Designing a nanobody against a response regulator receiver domain

The target is a response regulator receiver domain-containing protein from Citreimonas salinaria: MRNVGTTSVLILDDEVIVALDLAQTVEDAGFSVSGPFHAAAPALQAIEQAPPRAAILDVNLGGQKTSRDVAALLSDMDVPFIFLTGYDVSGSDVLEAFPAVERVSKPVDMVGLIGWVQKTVVR

The starting binder is a 117-residue nanobody: QVQLQESGGGLVQPGGSLRLSCAASGFTSSIIFMRWYRQAPGEEREFVAFIFRGSGRTNYADSVKGRFTISRDNGKNTLYLQMNSLKPEDTAVYFCVANVLDVEPSWGQGTQVTVSS

Structure prediction before any mutation:
């Protein structure tokens, strides 16, 4: 029986290669991954079934869509999350709606990101 | 479009109970989850509780755990908040909120709850 535990980290990023790199990095650090997801709908469904311990959310999900709904849900569930920000300005309304949430610009400092995950999940 | 109407607010003494209701109408099948928020005078809106439309899984703010219970009817078109052991700190306008994917959330008009001796 696989032990997936309560230490899952949800990953949401519409850029497939970025999402896979994030997932690999999180798994290499010893955490399970929920996803990675590339759109809000499947991420929301997964959270309903099994809330993660933490999440890594790209703000911009392509096609003028954002991670706003996922962030709102995680915030209401008191699940900590961090935003990844890209080079464009889309999604600034989302960042303003969650001013206390930590942000990391792309390209991602993976050492810093894993440090945040370890501090957040183990706490 | 989803429309929300809260009811059940009022004046109650500390230790008392109230039950809030929120009736949802319009395109209610598009709702992902529903929430209660509250706002005291001069403060920002504060999360209280949510319930998923599908699974019925719930969550509560720490300040209300064990005292408040969120629920819904079988049709999932009416949201309830049972508030027990009320404290003066619970005084606020209570809002029903419905989230629809990729659209701004729908908010009700609010119902006033006042806890005072």

The site on the target spans the helical residues Ala40, Ala41, Leu44, Glu48, Gln49, Asp69, Ala72, Leu73, Asp76 and Met77, plus the loop residues Lys65 and Thr66. The nanobody meets it with all three CDR loops and with framework residues Tyr37 and Phe47. Numbering runs sequentially along each chain and follows no antibody scheme. Every structure here is predicted, and every outcome is computed from those structures rather than measured. Each candidate is made from the running best, initially the starting binder.

The binder's CDR3 residue Leu101 rests against target Ala41, and Val103 grazes target Asp69. Does changing Leu101 to Val and Val103 to Glu cost affinity?

Result: Yes, predicted affinity falls, and the starting binder stays. The candidate has no reliable pose. Valine may fall short of target Ala41, or glutamate may be repelled by target Asp69.

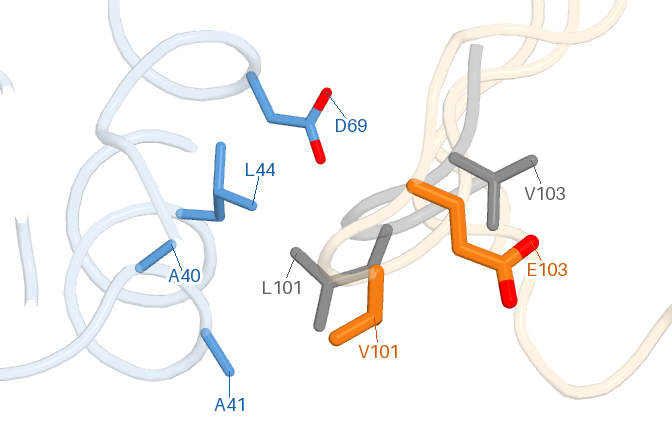
Leu101 to Val and Val103 to Glu near target Ala41 and Asp69, with old side chains gray, new ones orange and target residues blue. Here and below, any dashes link polar atoms that lie close in one sampled model; some don't hold up in repeat predictions, and the text doesn't count them.

In the binder's CDR1, Phe33 lies against target Leu73 and Arg35 forms a salt bridge with target Asp76. How does a candidate with Phe33 to Leu and Arg35 to Lys compare with the running best?

Result: It probably outperforms it by a wide margin, and both changes carry forward. Leu33 only brushes target Leu73, while Lys35 keeps the salt bridge. Slimmer side chains may let the surfaces settle together, though neither change can be credited separately.

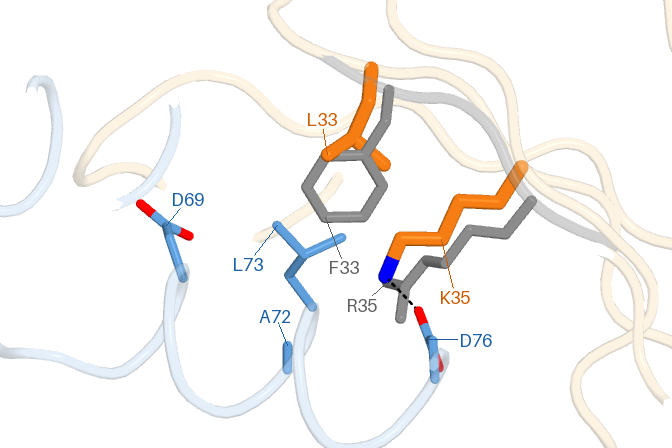
Phe33 to Leu and Arg35 to Lys beside target Leu73 and Asp76.

The binder's Phe50, in CDR2, covers target Leu73, Asp76 and Met77, and its Leu101 meets target Ala41. Is complex formation favored or disfavored by Phe50 to Gly with Leu101 to Trp?

Result: Strongly disfavored in the prediction, so neither is kept. No convincing pose emerges. Glycine could leave a cavity over the target's hydrophobic patch, and tryptophan could crowd target Ala41.

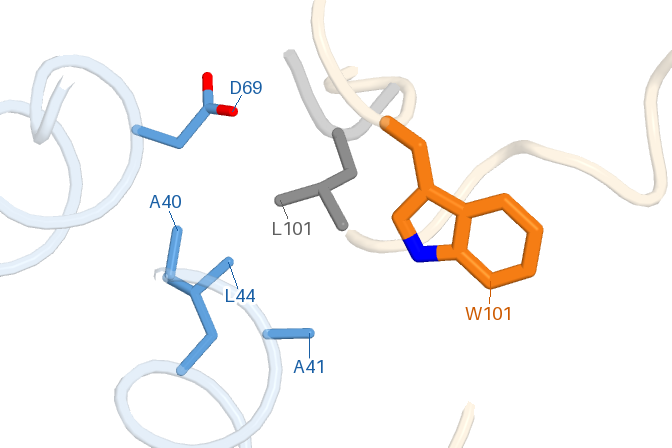
Leu101 to Trp, laid onto the earlier pose, near target Ala41 and Leu44.

The binder's Phe50 covers that same patch. In CDR3, its Asp102 lies against target Lys65 and makes a backbone hydrogen bond to target Asp69, despite their like charges. Does Phe50 to Ala with Asp102 to Phe lose affinity?

Result: Yes, the predicted loss is large, and the running best stands. The model cannot place the binder with confidence. Alanine may leave too little hydrophobic surface, and phenylalanine may suit its charged neighbors poorly.

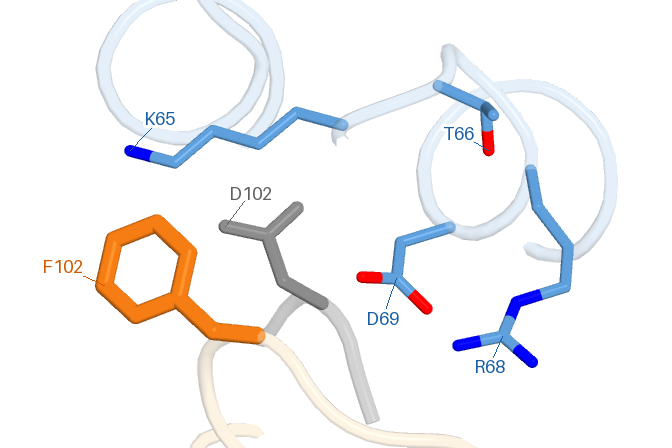
Asp102 to Phe, laid onto the earlier pose, near target Lys65 and Asp69.

In the binder's CDR2, Arg57 hydrogen bonds to the backbone of target Glu48 and Gln49, and Asn59 touches target Met77. How does Arg57 to Lys with Asn59 to Phe measure up?

Result: It probably outperforms the running best, and both changes carry forward. Lys57 keeps the backbone bonds and also leans on target Glu48, while binder Ser55 gives up part of its contact with that residue. Phe59 sits against target Met77. An aromatic ring is a natural partner for methionine, which may help, but the two changes are not separated.

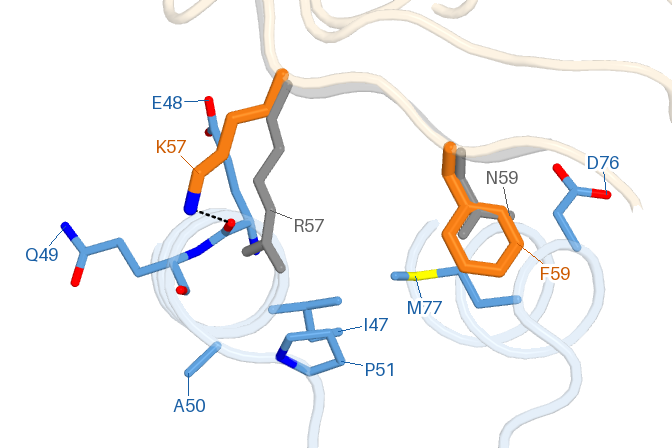
Arg57 to Lys and Asn59 to Phe beside target Glu48, Gln49 and Met77.

The binder's Ser55 hydrogen bonds to target Glu48, and its Val100 skims target Asp69. Do Ser55 to Tyr and Val100 to Thr favor or disfavor the complex?

Result: They are predicted to disfavor it strongly and are dropped. No dependable pose remains. Tyrosine may hold its hydroxyl too far out to replace serine's bond, though the threonine could also contribute.

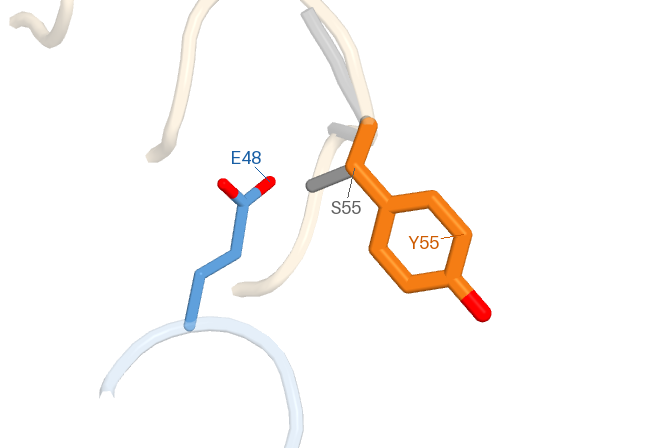
Ser55 to Tyr, laid onto the earlier pose, near target Glu48.

The binder's Phe59 contacts target Met77, and its Asp102 now forms a salt bridge with target Lys65 alongside the backbone bond to target Asp69. Is affinity lost with Phe59 to Tyr and Asp102 to Leu?

Result: Yes, predicted affinity drops sharply, and neither change is kept. The pose becomes uncertain. Leucine cannot offer a polar partner to target Lys65, and tyrosine's added hydroxyl may be awkward near target Met77.

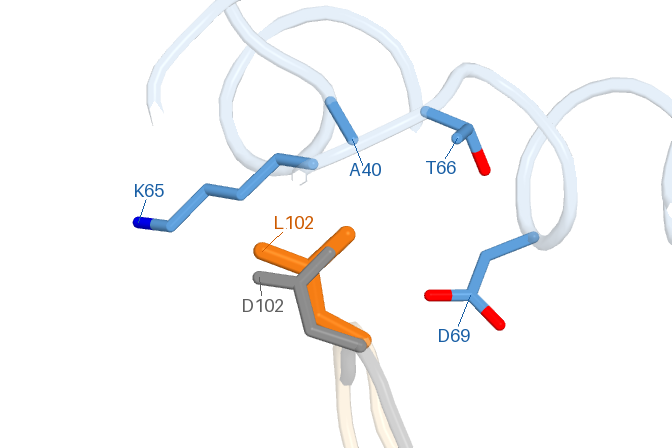
Asp102 to Leu, laid onto the earlier pose, near target Lys65 and Asp69.

With those same contacts to target Met77, Lys65 and Asp69 in place, how does the binder fare with Phe59 to Thr and Asp102 to Gly?

Result: It probably underperforms badly, leaving the running best in place. There is no trustworthy pose. Threonine offers target Met77 less surface, while glycine removes the side chain facing target Lys65 and may loosen CDR3.

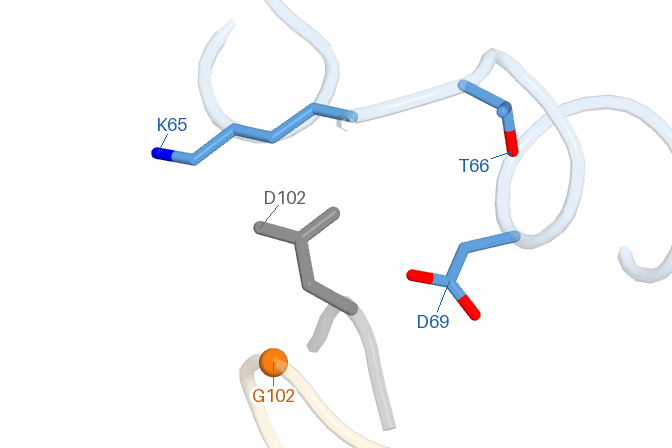
Asp102 to Gly, laid onto the earlier pose, near target Lys65 and Asp69.

The binder's Lys35 forms a salt bridge with target Asp76. Is complex formation favored or disfavored by Lys35 to Arg alone?

Result: Strongly disfavored in the model, so lysine stays. The binder finds no secure pose although the charge is unchanged, suggesting that shape matters here. Arginine does make this bridge in the starting binder, so its broader tip may be a poor fit specifically among the changed neighbors.

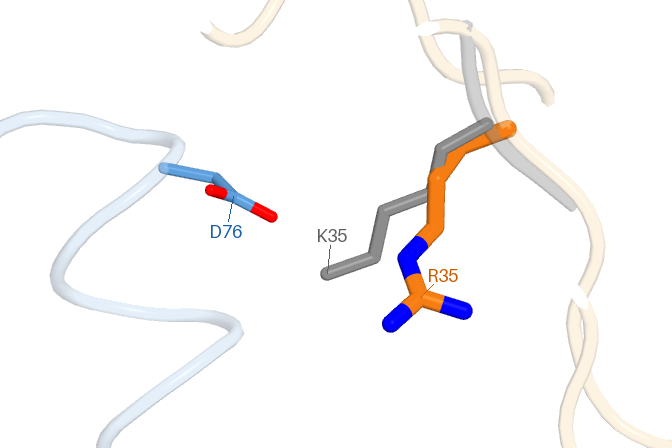
Lys35 to Arg, laid onto the earlier pose, near target Asp76.

The binder's Phe50 lies across target Leu73, Asp76 and Met77. Does Phe50 to Leu lose affinity?

Result: No, it gains predicted affinity and becomes the running best. Leu50 only grazes target Leu73 and Asp76, but binder Lys35 now nestles against target Asp76, and binder Phe52 reaches target Met77. Leucine seems to give its neighbors room while retaining hydrophobic bulk that glycine and alanine lack.

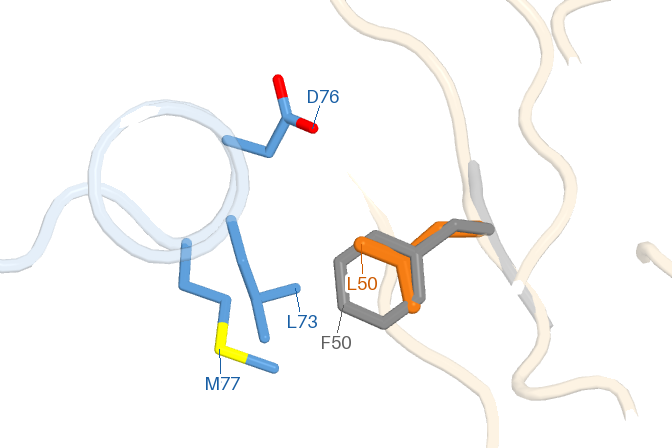
Phe50 to Leu beside target Leu73, Asp76 and Met77.

The binder's Phe52, in CDR2, spans target Glu48, Leu73 and Met77. How does Phe52 to His compare with the running best?

Result: It probably underperforms by a wide margin and is set aside. No clear pose is found. Histidine's smaller, polar ring is likely a poor cover for the target's leucine and methionine.

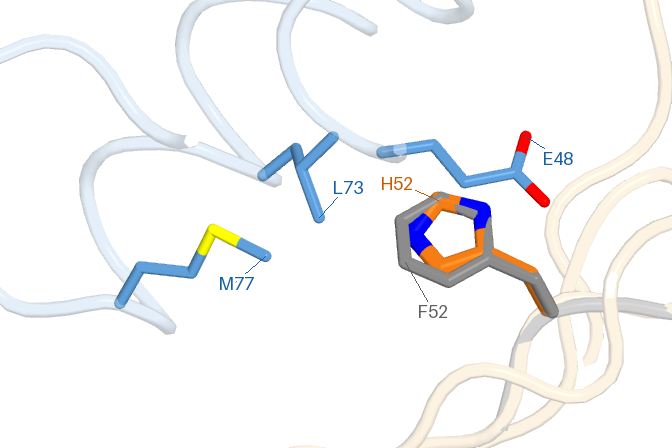
Phe52 to His, laid onto the earlier pose, near target Glu48, Leu73 and Met77.

The binder's Phe52 spans those same residues, and its Lys57 leans on target Glu48. Does Phe52 to Tyr with Lys57 to Arg favor or disfavor the complex?

Result: The pair is predicted to disfavor it strongly and is not kept. Tyr52 holds target Glu48 but loses Leu73 and Met77, and binder Lys35 sits less snugly against target Asp76. Arg57 touches target Glu48 and bonds to its backbone. The lost hydrophobic contacts suggest that extra polarity at position 52 is unwelcome, though arginine may share the blame.

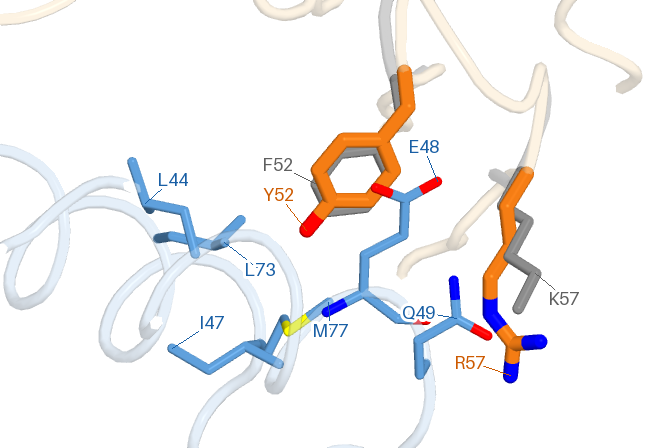
Phe52 to Tyr and Lys57 to Arg beside target Glu48, Leu73 and Met77.

The binder's Leu33 brushes target Leu73, and its Lys57 rests against target Glu48. Do Leu33 to Val and Lys57 to His cost affinity?

Result: Yes, the computed loss is large, and both are dropped. Val33 makes no lasting contact, His57 still touches target Glu48, and binder Phe52 loses target Met77. Valine may be too short, and the mostly neutral histidine may complement glutamate less well than lysine.

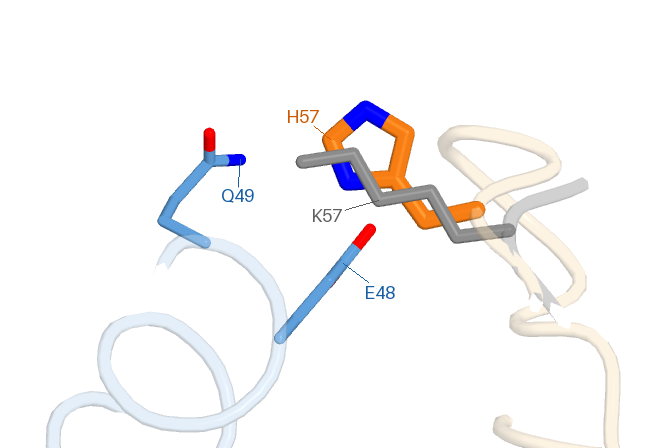
Lys57 to His beside target Glu48 and Gln49.

The binder's Lys35 presses against target Asp76 in a salt bridge, and its Ser55 hydrogen bonds to target Glu48. How does Lys35 to Arg with Ser55 to Lys compare?

Result: It probably falls far below the running best, which stands. The pose is unreliable. Arginine at position 35 has already had this effect alone, so the candidate says little about lysine at 55.

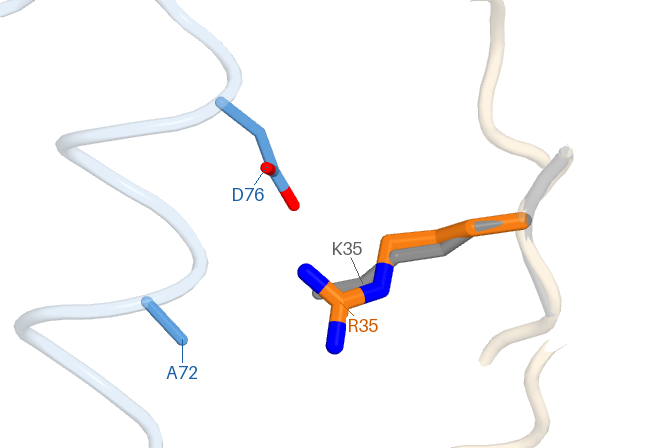
Lys35 to Arg, laid onto the earlier pose, near target Ala72 and Asp76.

The binder's Leu50 lightly touches target Leu73 and Asp76, while its Asp102 contacts target Lys65 and bonds through the backbone to target Asp69. Is the complex favored or disfavored by Leu50 to Phe with Asp102 to Asn?

Result: Disfavored in the prediction, so neither carries forward. Phe50 again covers target Leu73, Asp76 and Met77, but binder Phe52 loses target Met77 and binder Lys57 slips from target Glu48. Asn102 keeps aspartate's contacts without the like-charge pairing, and binder Leu101 settles against target Asp69. Undoing the helpful leucine could explain the decline, so asparagine may be tolerated.

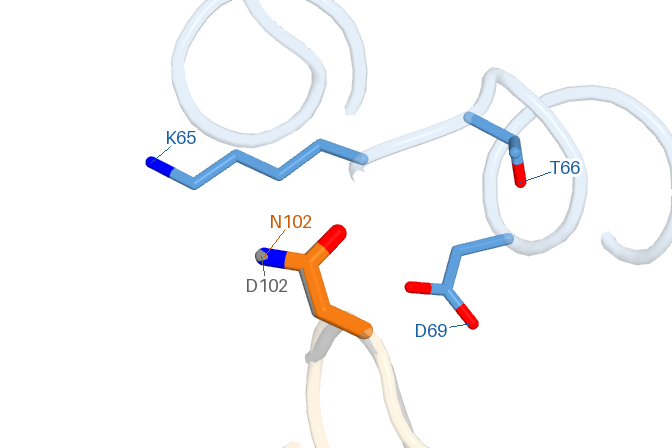
Asp102 to Asn beside target Lys65, Thr66 and Asp69.

The binder's Ser55 hydrogen bonds to target Glu48, and its Leu101 skims target Ala40, Ala41, Leu44 and Asp69. Does Ser55 to Arg with Leu101 to Phe lose affinity?

Result: Yes, predicted affinity falls steeply, and the running best is unchanged. The model reaches no firm pose. Arginine complements glutamate in charge, but either new side chain may be too large for its place.

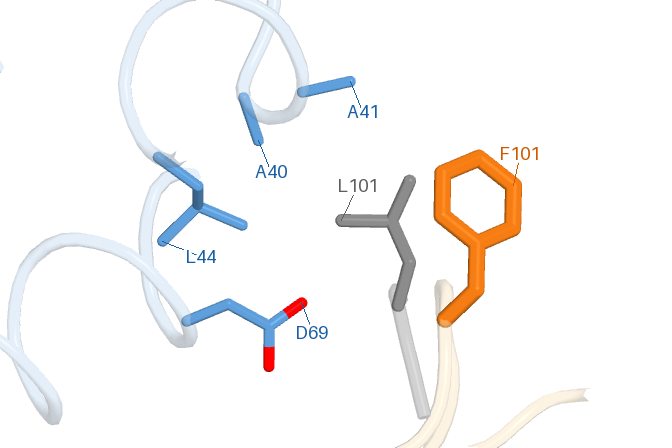
Ser55's partner change, Leu101 to Phe, laid onto the earlier pose near target Ala40, Ala41, Leu44 and Asp69.

The best design overall carries Phe33 to Leu, Arg35 to Lys, Phe50 to Leu, Arg57 to Lys and Asn59 to Phe. It is predicted to bind far better than the starting binder, with a confidently modelled interface. Its sequence is: QVQLQESGGGLVQPGGSLRLSCAASGFTSSIILMKWYRQAPGEEREFVALIFRGSGKTFYADSVKGRFTISRDNGKNTLYLQMNSLKPEDTAVYFCVANVLDVEPSWGQGTQVTVSS

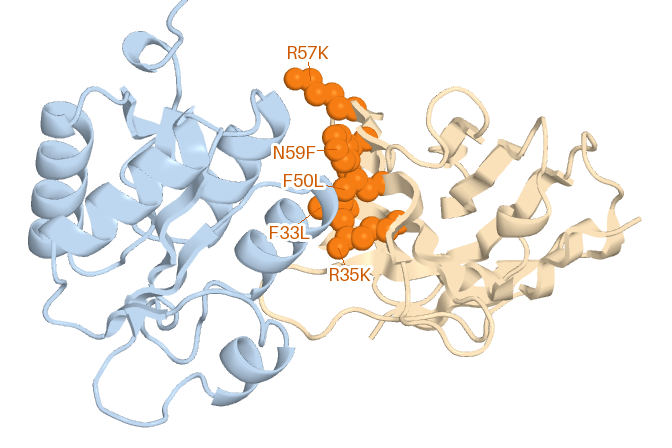
The final complex, with the target pale blue, the binder pale orange and the side chains that differ from the start as orange spheres.

What does this target want from a binder? The predictions favor surrounding target Asp76 with binder Lys35 for a salt bridge, Tyr37 for a hydrogen bond and Phe47 for packing, although the two framework residues are never varied. Over target Leu73 and Met77, they favor phenylalanine at binder position 52 and the more compact leucine at 50. Lys35, Leu50 and Phe52 have the firmest support, from single changes.

Paired changes suggest, less firmly, leucine at binder positions 33 and 101, phenylalanine at 59 against target Met77, and serine at 55 with lysine at 57 beside target Glu48. Binder position 102 appears to need a short polar side chain between target Lys65 and Asp69: aspartate, or possibly asparagine.

The predictions argue against returning to arginine at binder position 35 and against polar rings at 52. More tentatively, they discourage tiny residues at 50, large ones at 55, aromatics at 101, and glycine or hydrophobic residues at 102.